Student: An arginine juts from a strand at the edge of this site, between a small loop and a helical patch. It belongs to our target, a DUF4440 domain-containing protein from Acetobacter.

Target sequence: MTDPKSAASAEIVELHVLLQNWFCGEGTSDPQALLEHFTPDFRMVGAAGRPIGRDAFAGVLPSLYGSRPGLVMKIHDVNIQASVGNSLLVTYREEQTQGDTRTERWSGVLLVPDSTGEKLLWNYLQETFLP

Starting minibinder: RKKYKKLSEKEIDEFAEDMVDVIEEIAKEFGIDDGDESDEEIEEKMMKHFIAAQNYLKSQYYEVDFEEFRKFFTKHFKKRIEELQ

Folding the sequences together gives this model.
């Protein structure tokens, strides 16, 4: 039995490996490989404060492939803040570097089980830049 | 994976605004708008996103008025540029 923190950490890390590879132009160029991690009604508010829906994100995703060579994404401090049924409210800190640029953000995500119960899907995400 | 659906004028306007919002968020997340990039370079990247968005709409919806999409996308993009100045 995989405990909730291990399952959430694994999913969060997995998606960020896919995103890092996408931005670096490495690995799959099929947007579905990323999009299958999200519920159909996924929404987020990004670190710069803009609301983003799933369809709008999907629409720009192909133009982002290879757009940030050298991007490194690192995940730290994954913590379960609450559980409701099999859904998890999780926070984590994300460090991004590319060349001389470095950012850090705290993120809160609602991860929900897929129809099989075997996979966690991203339903809602809020990100906040650290100063 | 295509879905048959006609988008109304209101839905096209809303999607165009959402796309501009995504583009702006991504640019801010990477810090590229405040660095060495000119407005012209930023606009070039945004047009790349517009073309990808148009292709996405073609792949997902049977009937979209792409002249209206371009009109609304231009309106929302221009408004965002004015807000940055």
């Amino acid at each position: 039995m995989t405990d909730p923190k291990s399952a959430a950490s694994a999913e969060i890390v997995e998606l960020h490996v896919l995103l890092q590879n996408w931005f670096c132009g490495e690995g799959t160029s099929d947007p579905q490989a990323l999009l299958e991690h999200f519920t159909p009604d996924f929404r987020m508010v990004g670190a710069a404060g803009r609301p983003i829906g799933r369809d709008a994100f999907a629409g720009v995703l192909p133009s982002l492939y290879g757009s940030r060579p050298g991007l490194v994404m690192k995940i730290h401090d994954v913590n379960i803040q609450a559980s409701v049924g099999n859904s998890l409210l999780v926070t984590y800190r994300e460090e991004q570097t590319q060349g001389d640029t470095r950012t850090e953000r705290w993120s809160g995500v609602l991860l929900v089980p897929d129809s099989t119960g075997e996979k966690l899907l991203w339903n809602y995400l809020q990100e906040t830049f650290l100063p | 994976r295509k879905k048959y659906k006609k988008l109304s004028e209101k839905e096209i306007d809303e999607f165009a605004e959402d796309m501009v919002d995504v583009i702006e968020e991504i640019a801010k997340e990477f810090g590229i708008d405040d660095g060495d990039e000119s407005d012209e370079e930023i606009e070039e990247k945004m047009m790349k996103h517009f073309i990808a968005a148009q292709n996405y709409l073609k792949s997902q919806y049977y009937e979209v008025d792409f002249e209206e999409f371009r009109k609304f996308f231009t309106k929302h993009f221009k408004k965002r540029i004015e807000e940055l100045q």

How does the binder meet it?

Tutor: The structures and every effect on binding here are computed, not measured. That arginine is the target's Arg50. The binder's first helix runs past it and over the target's Ile52, Ala56 and Val60, while the second lies against the target's Gly59 and Ser63. Each trial is compared with the baseline, the best design so far.

Student: What do the binder replacements D18E and Y56K do?

Tutor: They give a predicted loss, with no reliable binding position. Binder Asp18 only grazes target Ala56, but Tyr56, on the second helix, hydrogen-bonds to target Asp55 and covers Ala58 and Gly59. Lysine may be a poor substitute for that flat ring.

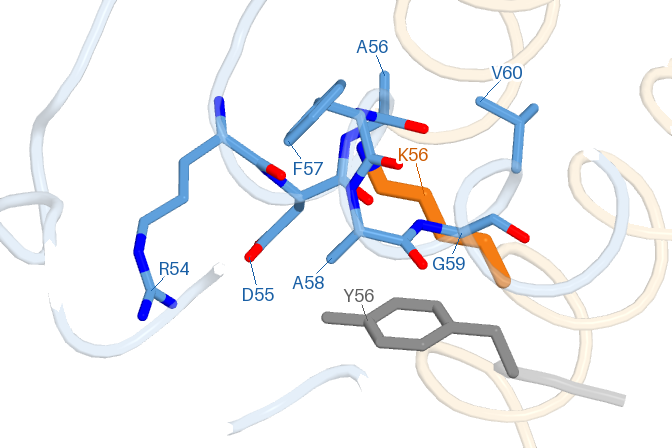
Y56K overlaid on the baseline pose near target Asp55, Ala58 and Gly59, with the old side chain gray, the new one orange and target residues blue. The close-ups each come from a single predicted structure, whose polar contacts are dashed; some don't hold up in repeat predictions, and the text doesn't count them.

Student: What about R1S, V22L, E24V and H49L?

Tutor: The modelled interaction gets weaker, and the placement is uncertain. In the baseline, binder Val22 sits on target Ile52, Ala56 and Val60, Glu24 pairs with target Arg50, and His49 hydrogen-bonds to target Ser63. Leucine might crowd the first spot and cannot make that hydrogen bond, but the causes are inseparable.

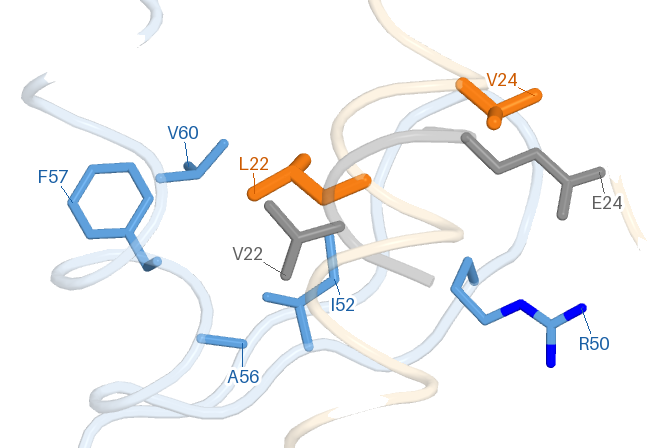
V22L and E24V beside target Arg50, Ile52 and Val60.

Student: And D18Y, E24Q, E25K and K28S?

Tutor: That set is computed to be unfavorable, leaving no dependable pose. Binder Glu25 normally accepts hydrogen bonds from the backbone of target Ala47 and Ala48. A lysine side chain cannot, and it may be repelled by target Arg50.

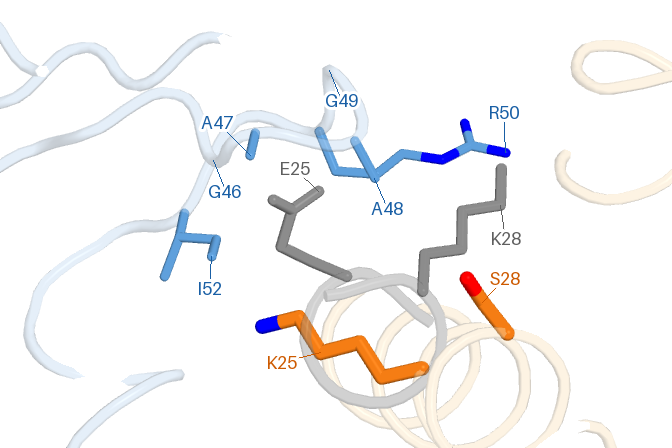
E25K and K28S overlaid on the baseline pose near target Ala47, Ala48 and Arg50.

Student: Suppose we make D18I and E29R.

Tutor: The pair is predicted to destabilize the complex, and no clear pose emerges. Binder Glu29, in the loop after the first helix, forms a salt bridge with target Arg105. Arginine would turn that attraction into repulsion, though Ile18 may also contribute.

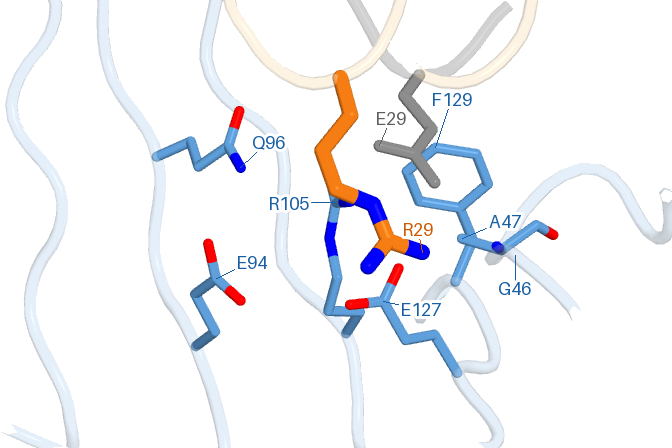
E29R overlaid on the baseline pose near target Arg105, Glu127 and Phe129.

Student: How do E24V and K28A fare?

Tutor: They bring a large predicted gain and become the baseline. Binder Val24 lies against target Arg50 in place of the salt bridge, and Ala28 removes a positive charge near that arginine. Binder Val22 and Ile26 now reach target Phe57 and Phe23, respectively. Less repulsion may let the helix seat better. E24V also appears in an earlier losing set, so its company matters.

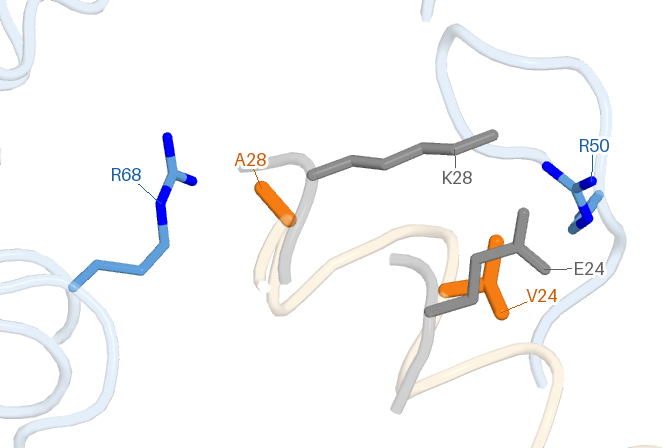
K28A and E24V near target Arg50 and Arg68, with the old binder overlaid on the new pose.

Student: What follows from V22T, I26V, A52K and Y56I?

Tutor: A large predicted loss, without a trustworthy pose. Threonine brings a hydroxyl to the nonpolar patch under binder Val22, and valine shortens the reach toward target Phe23. Lysine adds bulk against target Ser63, while isoleucine lacks tyrosine's hydroxyl for target Asp55. Any of these could matter.

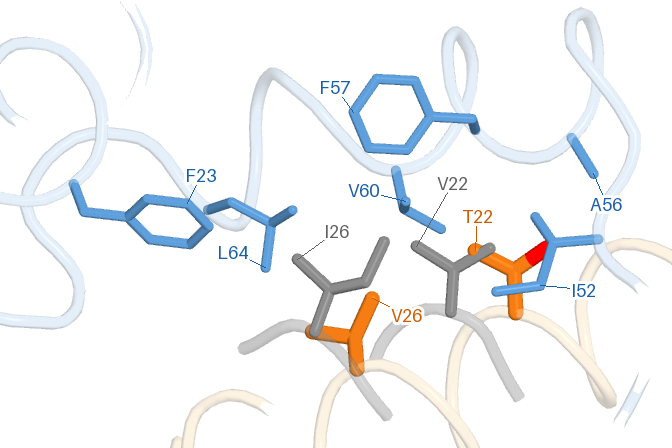
V22T and I26V among target Phe23, Ile52, Phe57 and Val60.

Student: And D21E with Y56K?

Tutor: The modelled interaction gets much weaker, with no settled placement. Binder Asp21 rests against target Arg50 in the baseline, and Tyr56 bonds to target Asp55. Both trials containing Y56K lose, suggesting that an opposite charge cannot replace the ring, though the replacement is never tested alone.

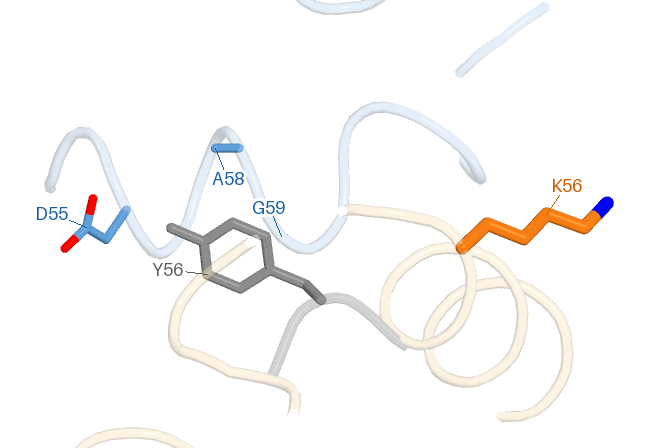
Y56K overlaid on the baseline pose beside target Asp55, Ala58 and Gly59.

Student: What about D18E, A27V, D36E and F72Y?

Tutor: These are computed to be favorable, and all carry forward. Where Asp18 hardly reaches the target, the longer Glu18 forms a salt bridge with target Arg43 and a hydrogen bond to the Gly53 backbone. Binder Val27 touches target Arg68, while positions 36 and 72 make no lasting contact. Glu18 is the likeliest contributor, despite its earlier loss alongside Y56K.

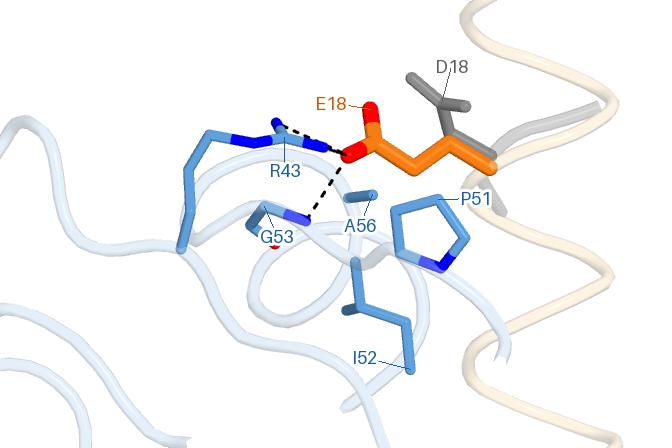
D18E near target Arg43, Ile52, Gly53 and Ala56.

Student: How about I23M and R80W?

Tutor: The result is a predicted loss. Binder Met23 gives up the isoleucine's contact with target Val60, and Val22 leaves target Phe57. Trp80, on the third helix, removes a positive charge near target Arg50 but scarcely touches it. The lost packing may outweigh that relief.

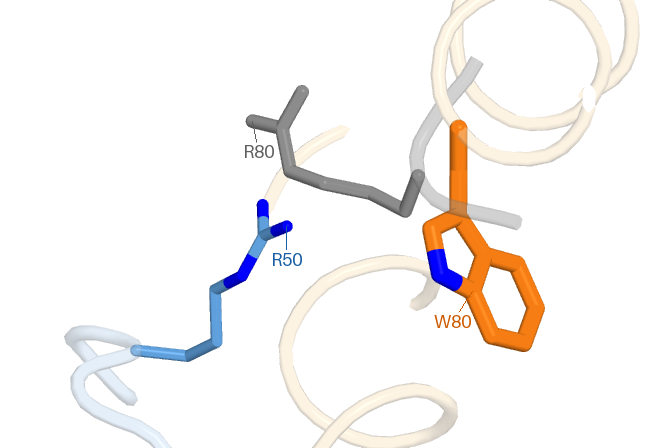
R80W near target Arg50, with the old binder overlaid on the new pose.

Student: And D21N, F30K, A52S and R80V?

Tutor: Together they are predicted to stabilize the complex, making a new baseline. Binder Asn21 stays against target Arg50 and adds a hydrogen bond to the Pro51 backbone. Ser52's small hydroxyl bonds to the backbone of target Gly59. Val80 removes a like charge near target Arg50, and Lys30 has no steady contact. Binder Glu25 also gains bonds to the backbone of target Gly49 and Arg50. No single replacement can take the credit.

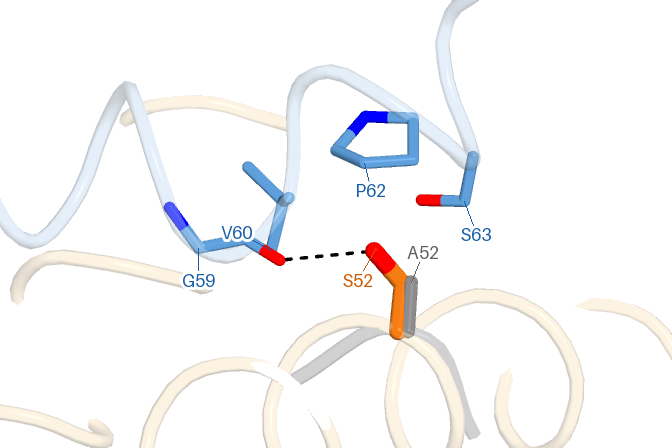
A52S beside target Gly59, Pro62 and Ser63.

Student: What do E25Q and H49Q do?

Tutor: They are computed to be strongly unfavorable. Binder Gln25 keeps the backbone bonds to target Ala47 and Ala48 but loses those to Gly49 and Arg50. Gln49 loses histidine's hydrogen bond to target Ser63, and the first helix sheds contacts with target Ala56, Phe57 and Val60.

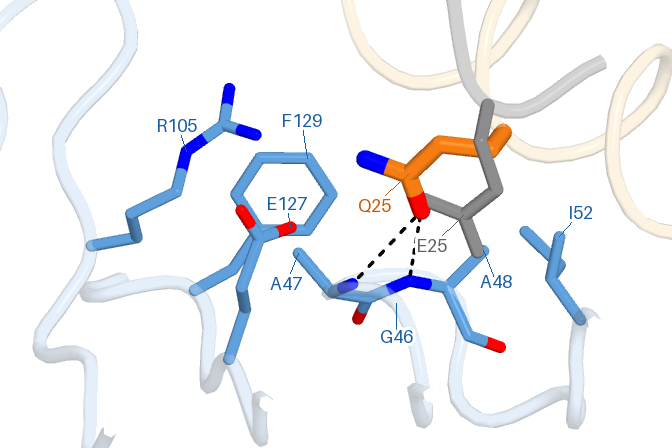
E25Q near target Gly46, Ala47, Ala48 and Glu127.

Student: What about E18F, N21L, V24A and E83A?

Tutor: The modelled interaction becomes far weaker. Binder Phe18 cannot keep the bonds to target Arg43 and Gly53, nor Leu21 the bond to Pro51. Ala24 falls short of target Arg50, and Ala83 removes a salt bridge from the third helix to that arginine. This edge of the site seems to need polar partners.

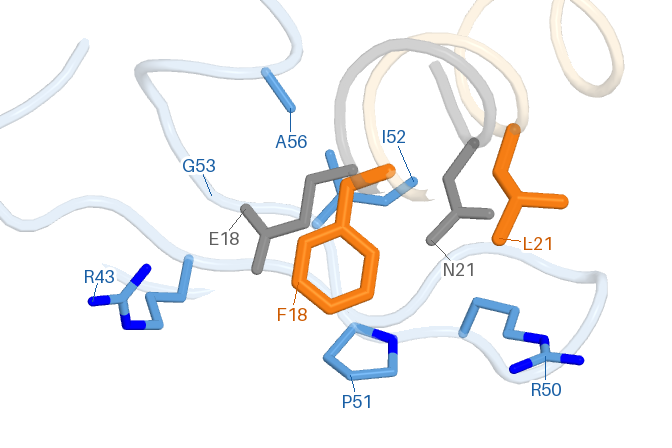
E18F and N21L near target Arg43, Arg50, Pro51 and Gly53.

Student: And I26M, H49V, A53E and E83K?

Tutor: That is a large predicted loss, and the binder shifts. Its Met26 keeps target Leu64 but loses Phe23, Val49 loses the bond to target Ser63, and Lys83 cannot pair with target Arg50. Binder Ala53 lies backbone to backbone with target Gly59, so the bigger glutamate may force the move.

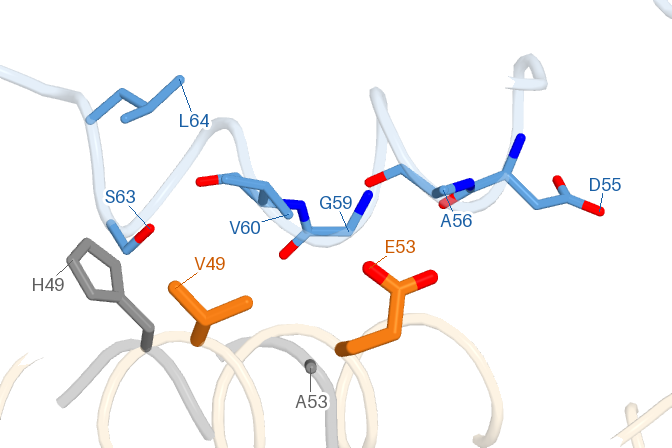
A53E and H49V near target Gly59, Val60 and Ser63.

Student: How do K10A and E25Q compare?

Tutor: They are predicted to destabilize the complex greatly. Binder position 10 has no steady target contact before or after, which points to Gln25. It again loses the backbone bonds to target Gly49 and Arg50, while binder Val22 and Ile23 lose target Phe57 and Val60.

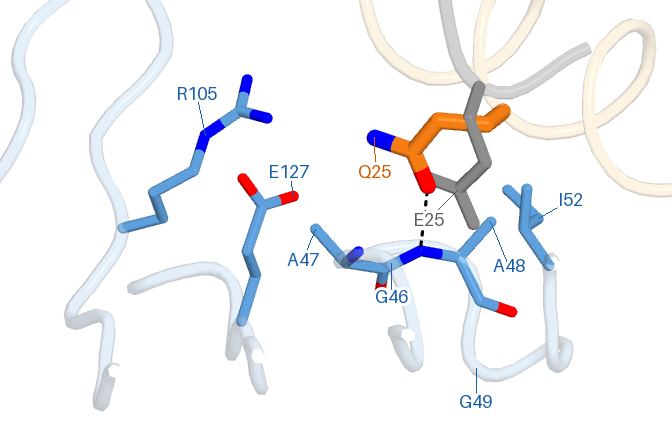
E25Q beside target Ala47, Ala48, Gly49 and Ile52.

Student: And A16V with E25Q?

Tutor: Another large predicted loss. Binder position 16 also stays clear of the target, and Gln25 drops the same bonds. Both of glutamate's carboxylate oxygens can accept hydrogen bonds from the loop's backbone NH groups, whereas glutamine has only one side-chain oxygen. That apparently matters more than glutamate's repulsion from nearby target Glu127.

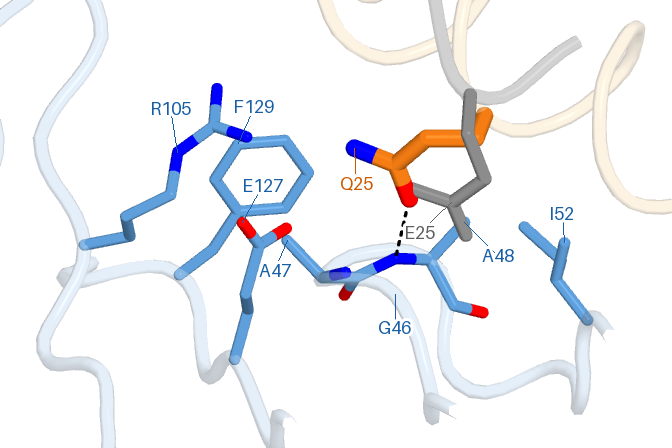
E25Q near target Ala47, Ala48, Arg105 and Glu127.

Student: What happens with K3F, N21L, I26V and K48W?

Tutor: The combination is computed to be very unfavorable. Binder Phe3 stays off the target, Val26 keeps isoleucine's partners, and Trp48 adds a bond to the backbone of target Ser63. However, Leu21 loses the bond to target Pro51, Glu18 loses target Arg43, and Val24 leaves target Arg50. Disruption along that edge may explain the loss.

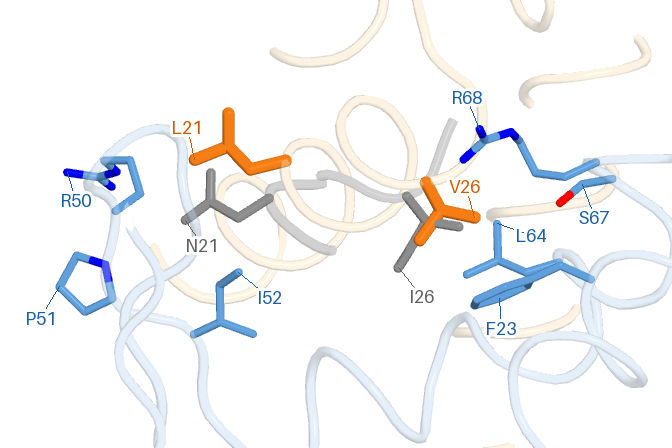
I26V and N21L near target Phe23, Arg50, Pro51 and Leu64.

Student: And F15L, E25D, Y56A and E83I?

Tutor: The modelled interaction weakens sharply. Binder Asp25 keeps the charge but touches only target Ile52, apparently too short to reach the loop backbone. Ala56 in the binder loses tyrosine's bond to target Asp55, and Ile83 loses the salt bridge to target Arg50. Leu15 adds contact with target Ala56, without rescuing the set.

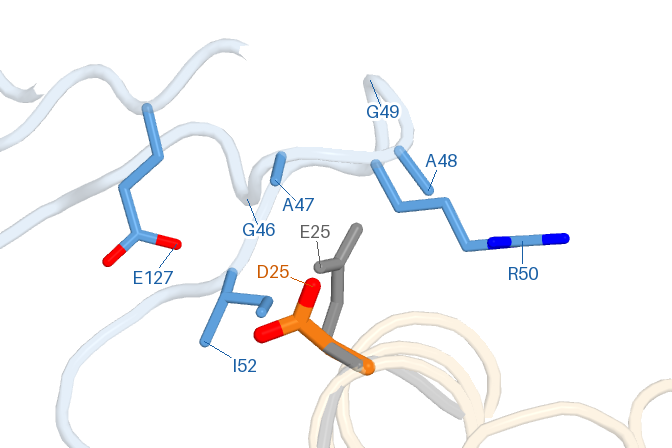
E25D near target Ala47, Ala48, Gly49, Arg50 and Ile52.

Student: Which design comes out best?

Tutor: The one carrying D18E, D21N, E24V, A27V, K28A, F30K, D36E, A52S, F72Y and R80V. It has a confidently modelled interface and a large predicted gain over the start.

Final binder: RKKYKKLSEKEIDEFAEEMVNVIVEIVAEKGIDDGEESDEEIEEKMMKHFISAQNYLKSQYYEVDFEEFRKYFTKHFKKVIEELQ

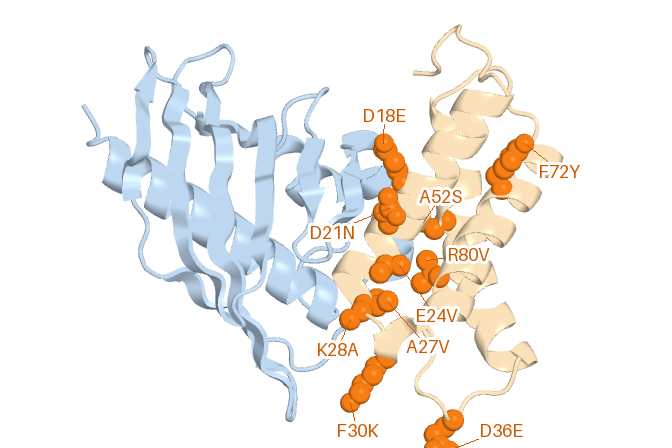
The final complex, with the target pale blue, the binder pale orange and side chains that differ from the start as orange spheres.

Student: So what does this target want from a binder?

Tutor: Most clearly, the predictions favor glutamate at binder position 25, with the length and charge to engage the target backbone from Ala47 to Arg50. Nearby, they favor binder Glu18 for target Arg43, Asn21 for the Pro51 backbone, and Val24 and Glu83 for Arg50. Nonpolar binder Met19, Val22, Ile23 and Ile26 cover the patch around target Val60, Phe57 and Phe23. On the second helix, they favor small residues at 52 and 53 against target Gly59, His49 for target Ser63, and Tyr56 for target Asp55.

They disfavor glutamine, aspartate or lysine at 25, positive charges near target Arg50, bulk against target Gly59, and trading the polar contacts at 18 and 21 for nonpolar side chains. Since the replacements come in groups, each preference remains an inference.